Designing a minibinder for a PadR family regulator

The binder covers a mostly helical surface of a PadR family transcriptional regulator from Acaryochloris. There, a proline and a tyrosine sit among lysines and asparagines, with loop and strand residues alongside.

Target sequence: MSELNLRLTPNQEVILAALRLHRRYGLEILAAIENSGGKQIGFNSLYPNLKKLEHKGLVQSEWGDEPPEEHSGARRKYYRITDVGIRALDLKQELLAGVSAWIPETEGA

The 73-residue starting binder: RRRRRRRRLVIAAALLLVLASDDDELFDRAKEENPEAVASFLESDDEDGEFFRLVSEASAEDYAVAMDWLRRQ

Predicted complex (target, then binder):
Amino acid sequence: MSELNLRLTPNQEVILAALRLHRRYGLEILAAIENSGGKQIGFNSLYPNLKKLEHKGLVQSEWGDEPPEEHSGARRKYYRITDVGIRALDLKQELLAGVSAWIPETEGA
Amino acid sequence: RRRRRRRRLVIAAALLLVLASDDDELFDRAKEENPEAVASFLESDDEDGEFFRLVSEASAEDYAVAMDWLRRQ
Repeated sequence: MSELNLRLTPNQEVILAALRLHRRYGLEILAAIENSGGKQIGFNSLYPNLKKLEHKGLVQSEWGDEPPEEHSGARRKYYRITDVGIRALDLKQELLAGVSAWIPETEGA
Repeated sequence: RRRRRRRRLVIAAALLLVLASDDDELFDRAKEENPEAVASFLESDDEDGEFFRLVSEASAEDYAVAMDWLRRQ
């Protein structure tokens, strides 16, 4: 716990947000970010950041179920946020909310 | 000379790690070959800027080196 790296870059933050409620494959992550008005992230940035997030323990990868015969494609690699990843995202959101709401103490309250 | 060779090795390594990032087996092989470089890559908190810029500087020769290494794995 004390050795956890919960620091998030802006791109890592939006990638985690894209995975907060949904397990997604790479194109789905990019679509979620783009359709929500976020900065477009290329594959040369997405997958390295997913590796870094996985290394930090904030994301896990898993293969989808066997591909149906009709699709004939390879299985899709899905990413999901971990409990630690949710905590990391919540800590950032808590920080932003705390800073936004902060006011000087009223003396003698 | 030596700084240029070292810089080209860094560019090739960055390109290799980016290309291997969506392939667990290739990434594991890269980790076996150079654990310090991979650890440095994975632990970097620089917003993609340094690695992204290094990859954008890659030449066709750098790409060929990275791809040749990947194929040999």

All structures and outcomes here are computed predictions, untested by experiment. Each mutant is made from the baseline, the best design so far, and compared with it. Residues are the binder's unless marked as the target's.

1. Problem: Does L19T+E47D give the target a stronger partner than the baseline? Solution: No, a roughly equivalent one is predicted, so the baseline stays. In helix 1, T19 gains contact with target P48 and K51, while V18 loses its contacts. The shorter loop residue D47 still reaches target T9 and N11. Gains and losses may cancel.

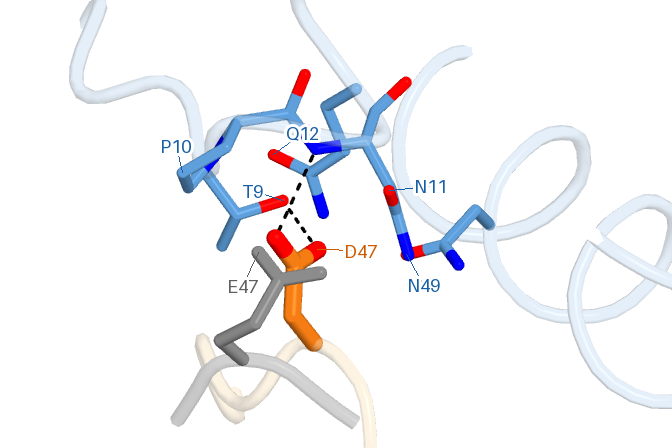
E47D, with the old side chain gray, the new one orange, and target residues including T9 and N11 blue. These views use one predicted model apiece and draw its polar contacts as dashes; the description keeps to bonds found in a majority of the models.

2. Problem: What does D22S+F41L+E47R do to affinity? Solution: It reduces predicted affinity. Previously, D22 touched target Y47, F41 lay against target P48 and K52, and E47 hydrogen-bonded to target T9 and N11. The mutant cannot be placed reliably, perhaps because its more positive charge suits this lysine-rich surface poorly.

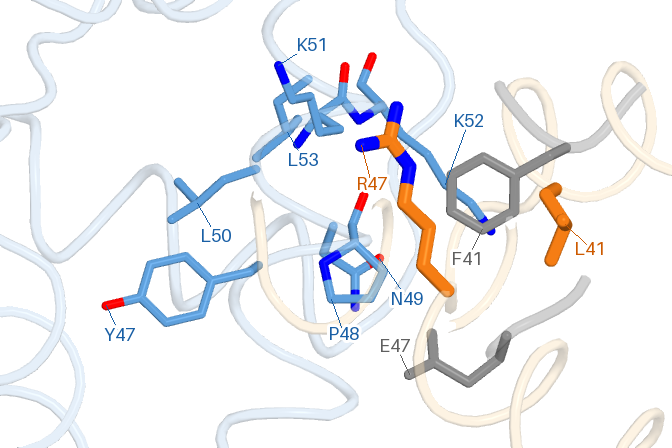
E47R and F41L, overlaid on the baseline pose, near target P48 and K52.

3. Problem: Is it true that A20Q+E47D leaves binding unaffected? Solution: No, predicted binding rises greatly, and this becomes the baseline. Q20 hydrogen-bonds to target N44, which alanine's side chain cannot do, and D47 adds a bond to the backbone of target N11. The binder shifts: L16 replaces V18 against target N44 and P48, and L19 also meets that proline. Neither change is tested alone, so the credit is shared.

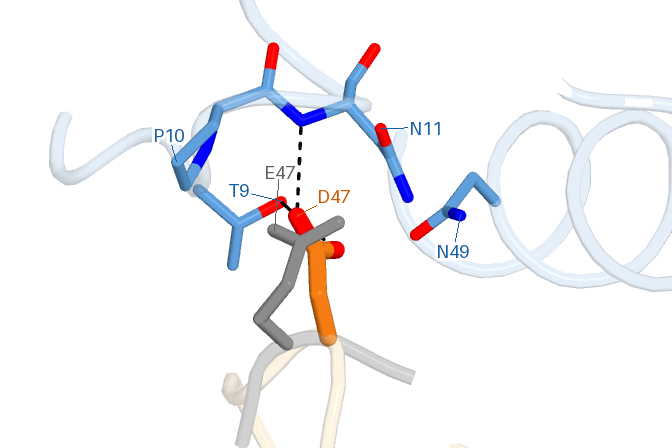
E47D beside target T9 and N11.

4. Problem: Does L16I+F27M+L42G make this a weaker binder? Solution: Yes, it is predicted to be much weaker, with no dependable pose. L16 covered target N44 and P48, F27 met target K51, and L42 met target H55. Reshaped side chains may fit poorly, and glycine may loosen helix 3.

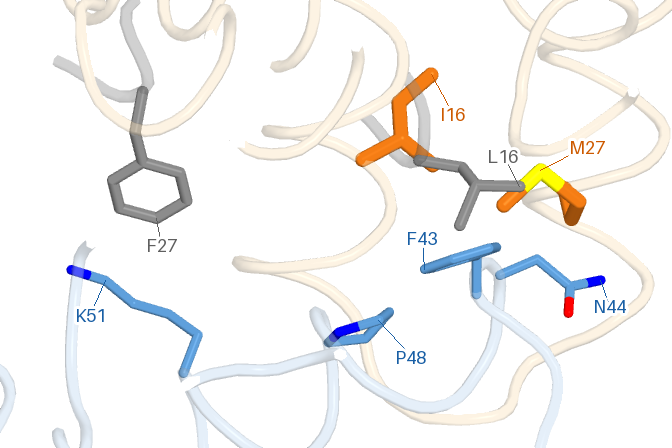
L16I and F27M near target N44, P48 and K51.

5. Problem: Does L19I+Q20M+D47P weaken the interaction? Solution: Yes, the modelled interaction weakens sharply, and placement is uncertain. L19 rested on target Y47, P48 and K51. Methionine and proline probably cannot replace the hydrogen bonds from Q20 to target N44 and from D47 to target T9 and N11.

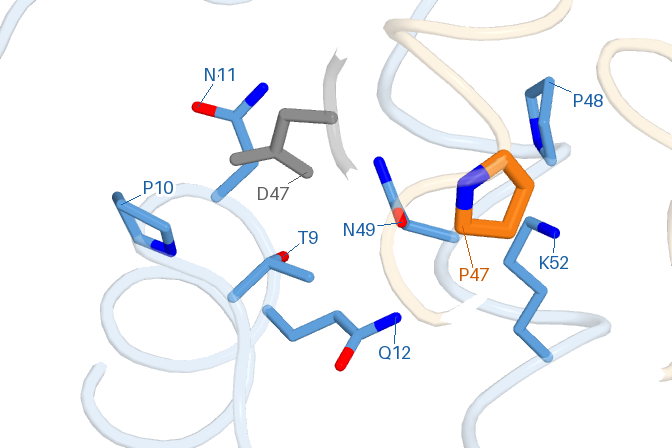
D47P, overlaid on the baseline pose, near target T9 and N11.

6. Problem: What verdict does L19V+L42F+D45N earn? Solution: Unfavourable; predicted binding falls steeply, and no clear pose emerges. Neutral asparagine cannot keep D45's salt bridges to target R7 and K56. Valine may also fall short of target P48, and phenylalanine may crowd target H55.

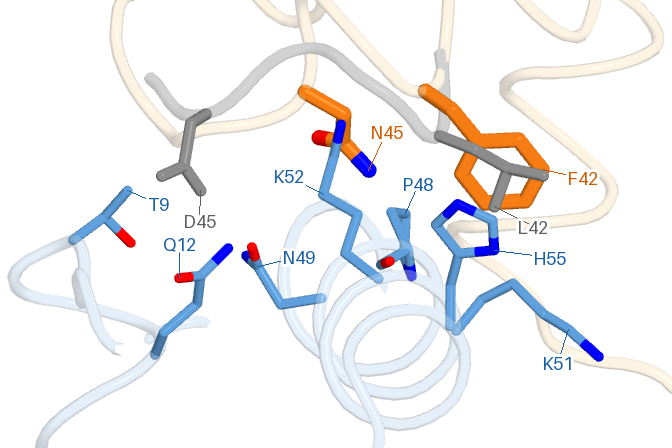
D45N and L42F, overlaid on the baseline pose, near target K52 and H55.

7. Problem: Does F27Y+F41E+F51Y give the target a stronger partner? Solution: No, a far weaker one is predicted, without a trustworthy pose. Together, the three phenylalanines covered target P48, K51 and K52. A proline ring and lysine stems offer nonpolar surface, which more polar replacements may suit less well.

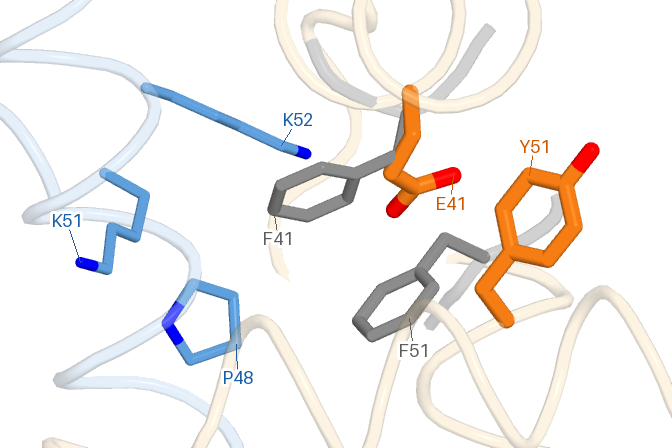
F41E and F51Y near target P48, K51 and K52.

8. Problem: What does D22R+D46N do to affinity? Solution: It greatly reduces computed affinity and leaves the pose unresolved. D22 formed a salt bridge with target K77, as D46 did with target R7. Both acids are gone, and the new arginine may repel the lysine.

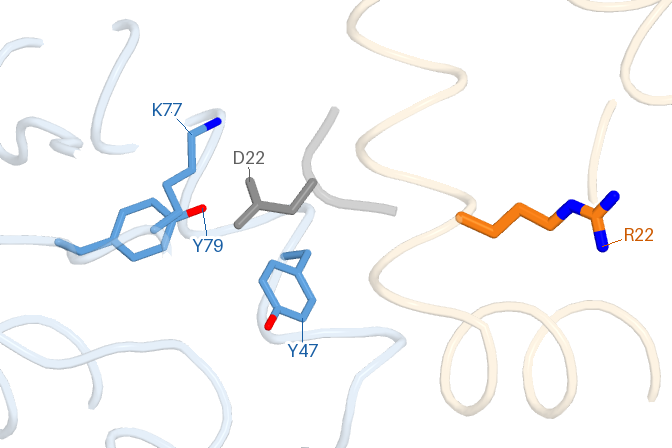
D22R, overlaid on the baseline pose, near target Y47, K77 and Y79.

9. Problem: Is it true that L19W+D47Y leaves binding unaffected? Solution: No, predicted binding drops heavily, with no reliable placement. Large rings may not fit where L19 met target Y47, P48 and K51, or where D47 bonded to target T9 and N11.

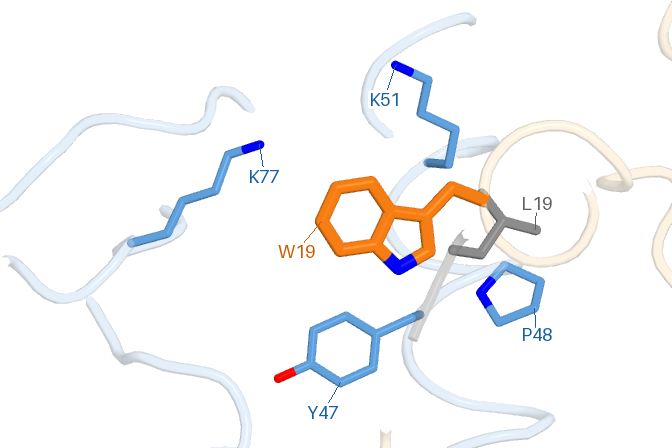
L19W beside target Y47, P48 and K51.

10. Problem: Does D22N+F52L make this a weaker binder? Solution: Yes, it is predicted to be weaker. N22 keeps the hydrogen bond to target Y79 but trades the salt bridge with target K77 for a backbone hydrogen bond. In helix 4, F52 lay against target P48 and K52, whereas the smaller L52 only grazes target N44 and S45.

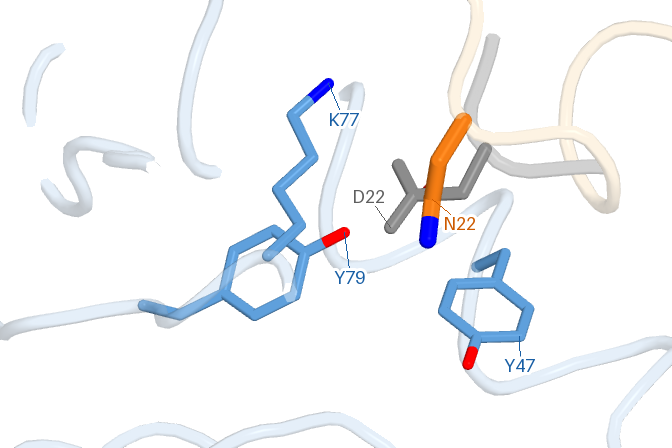
D22N beside target Y47, K77 and Y79.

11. Problem: Does F27M+F52Y weaken the interaction? Solution: Yes, the modelled interaction is far weaker. M27 keeps little of F27's contact with target K51. Y52 stays on target P48 and gains a hydrogen bond to target N49, but leaves target K52. The new bond apparently cannot repay the lost packing.

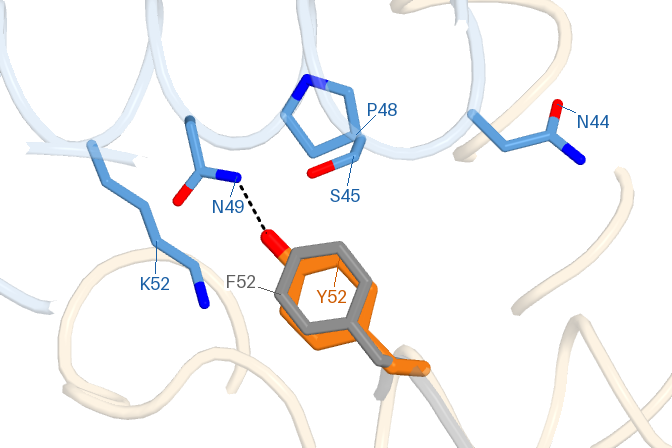
F52Y near target P48, N49 and K52.

12. Problem: What is the verdict on Q20S+L42A+D45N? Solution: Unfavourable; expected binding goes far down, and the pose is uncertain. Serine and alanine may be too short to reach target N44 and H55, respectively, while N45 lacks the charge that paired with target R7 and K56.

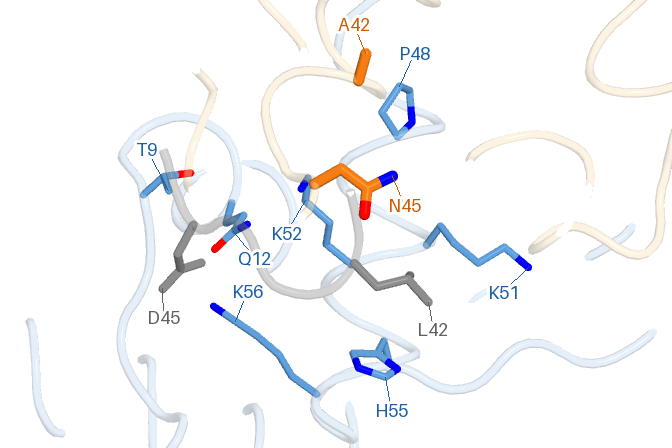
D45N and L42A, overlaid on the baseline pose, near target H55 and K56.

13. Problem: Does R7E+D22E+L26A give the target a stronger partner? Solution: Yes, a stronger one is predicted, and it becomes the baseline. E22 still touches target Y47, K77 and Y79, with a backbone hydrogen bond replacing the salt bridge to that lysine. Binder positions 7 and 26 make no lasting target contact before or after. The contacts do not explain the gain, though a more negative overall charge might help.

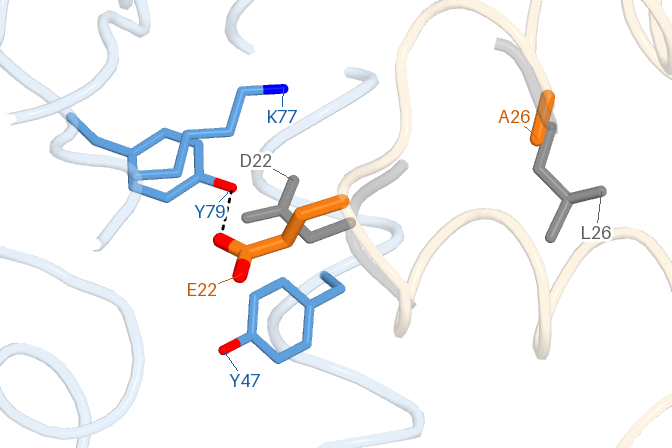
D22E and L26A, shown with target Y47, K77 and Y79.

14. Problem: What does L16M+E22R+D47E do to affinity? Solution: It sharply reduces predicted affinity. M16 keeps target P48 but loses target N44. R22 bonds to target Y47 but gives up target K77 and Y79, possibly through charge repulsion. The longer E47 loses the hydrogen bonds to target N11.

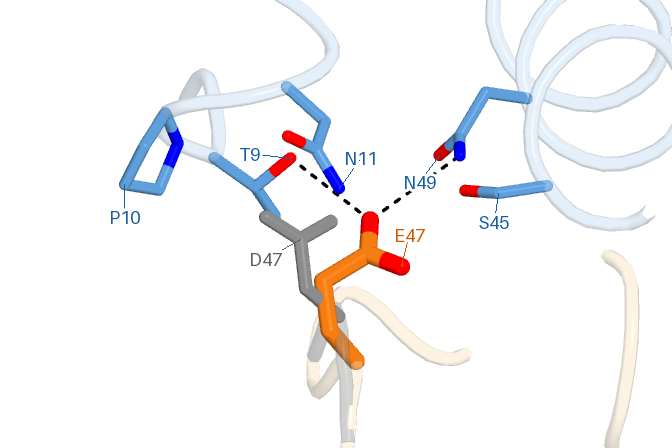
D47E beside target T9 and N11.

15. Problem: Is it true that L19A+L42M leaves binding unaffected? Solution: No, computed binding drops steeply, and no convincing pose remains. Alanine probably cannot fill L19's place against target Y47, P48 and K51, while flexible methionine replaces the leucine that met target H55.

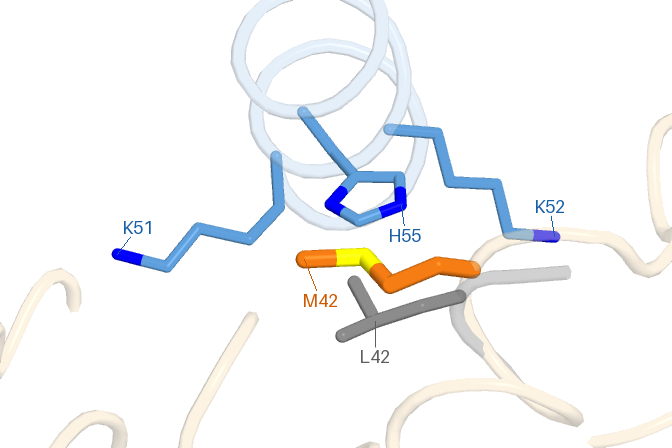
L42M near target K51, K52 and H55.

16. Problem: Does F41Y+D46N make this a weaker binder? Solution: Yes, much weaker in the prediction, with its placement in doubt. F41 sat against target P48, K51 and K52, where an added hydroxyl may be hard to accommodate. D46 only brushed target T9, though its charge could still matter.

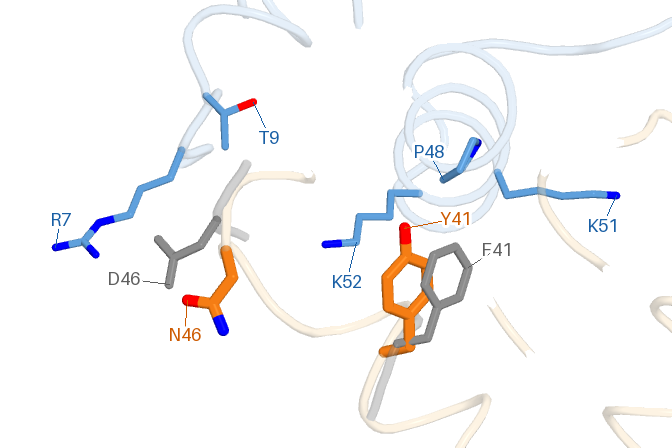
F41Y and D46N near target R7, T9, P48 and K52.

17. Problem: Does L19I+E22S+L42M weaken the interaction? Solution: Yes, the predicted interaction weakens greatly. I19 keeps leucine's partners, and M42 touches target K51 as well as H55. Short S22, however, loses target Y47, K77 and Y79 and merely skims target W63. That may be the main cost, although F52 also slips off target K52.

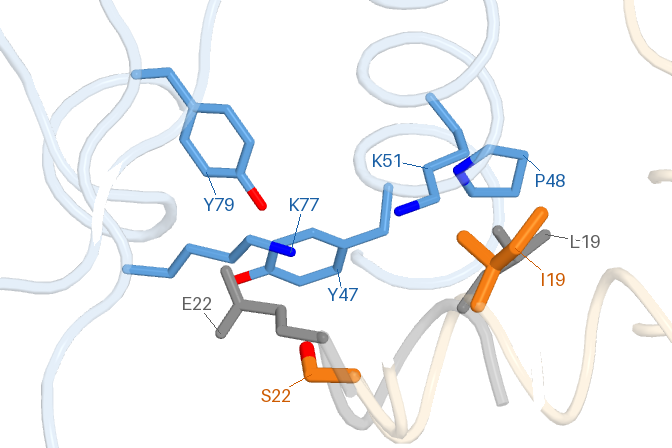
E22S and L19I near target Y47, P48, K77 and Y79.

18. Problem: What verdict does L19A+Q20N+F41M earn? Solution: Unfavourable; modelled binding falls a long way. A19 scarcely reaches leucine's former partners, N20 loses the hydrogen bond to target N44, and M41 keeps target P48 but neither target K51 nor K52. Smaller side chains seem to leave the interface underfilled.

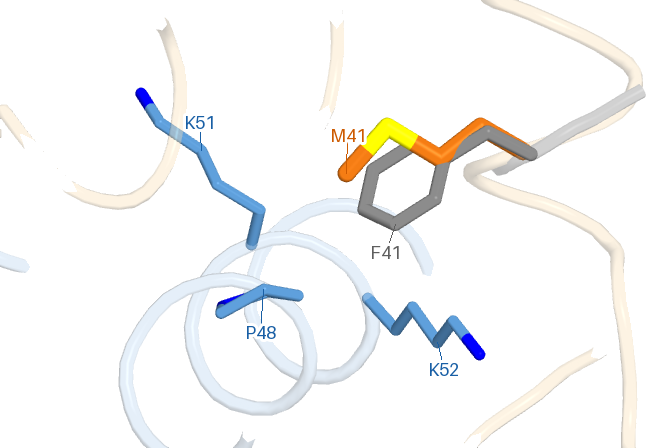
F41M beside target P48, K51 and K52.

The best design is mutant 13, which carries R7E+A20Q+D22E+L26A+E47D and is predicted to bind far better than the start.

Final sequence: RRRRRRERLVIAAALLLVLQSEDDEAFDRAKEENPEAVASFLESDDDDGEFFRLVSEASAEDYAVAMDWLRRQ

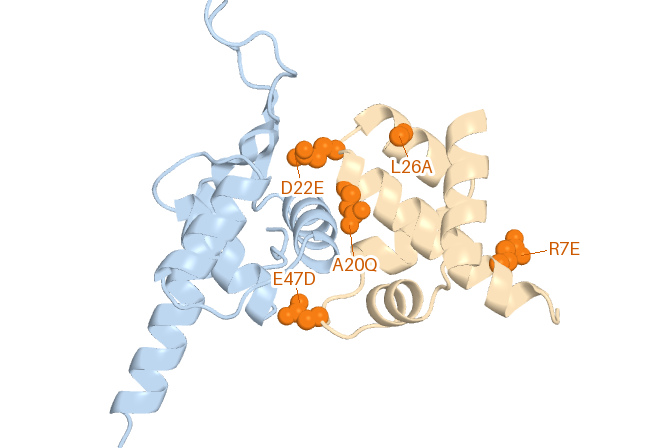
The final complex, with the target pale blue, the binder pale orange and changed side chains as orange spheres.

So what does this target want? Because the changes come in groups, preferences at single positions are inferences. The predictions favour a nonpolar centre, with L16, L19, F41, F51 and F52 around target P48, flanked by F27 on target K51 and L42 on target H55.

Around that centre, they favour polar and acidic partners: glutamine at 20 for target N44, a short acid at 47 for target T9 and N11, an acid at 22 beside target K77 and Y79, D24 for target K51 and K77, and D45 for target K56. S44 adds hydrogen bonds to target K52. They argue against shrinking or reshaping the interface leucines, replacing the phenylalanines even with tyrosine, and turning the loop acids neutral or positive.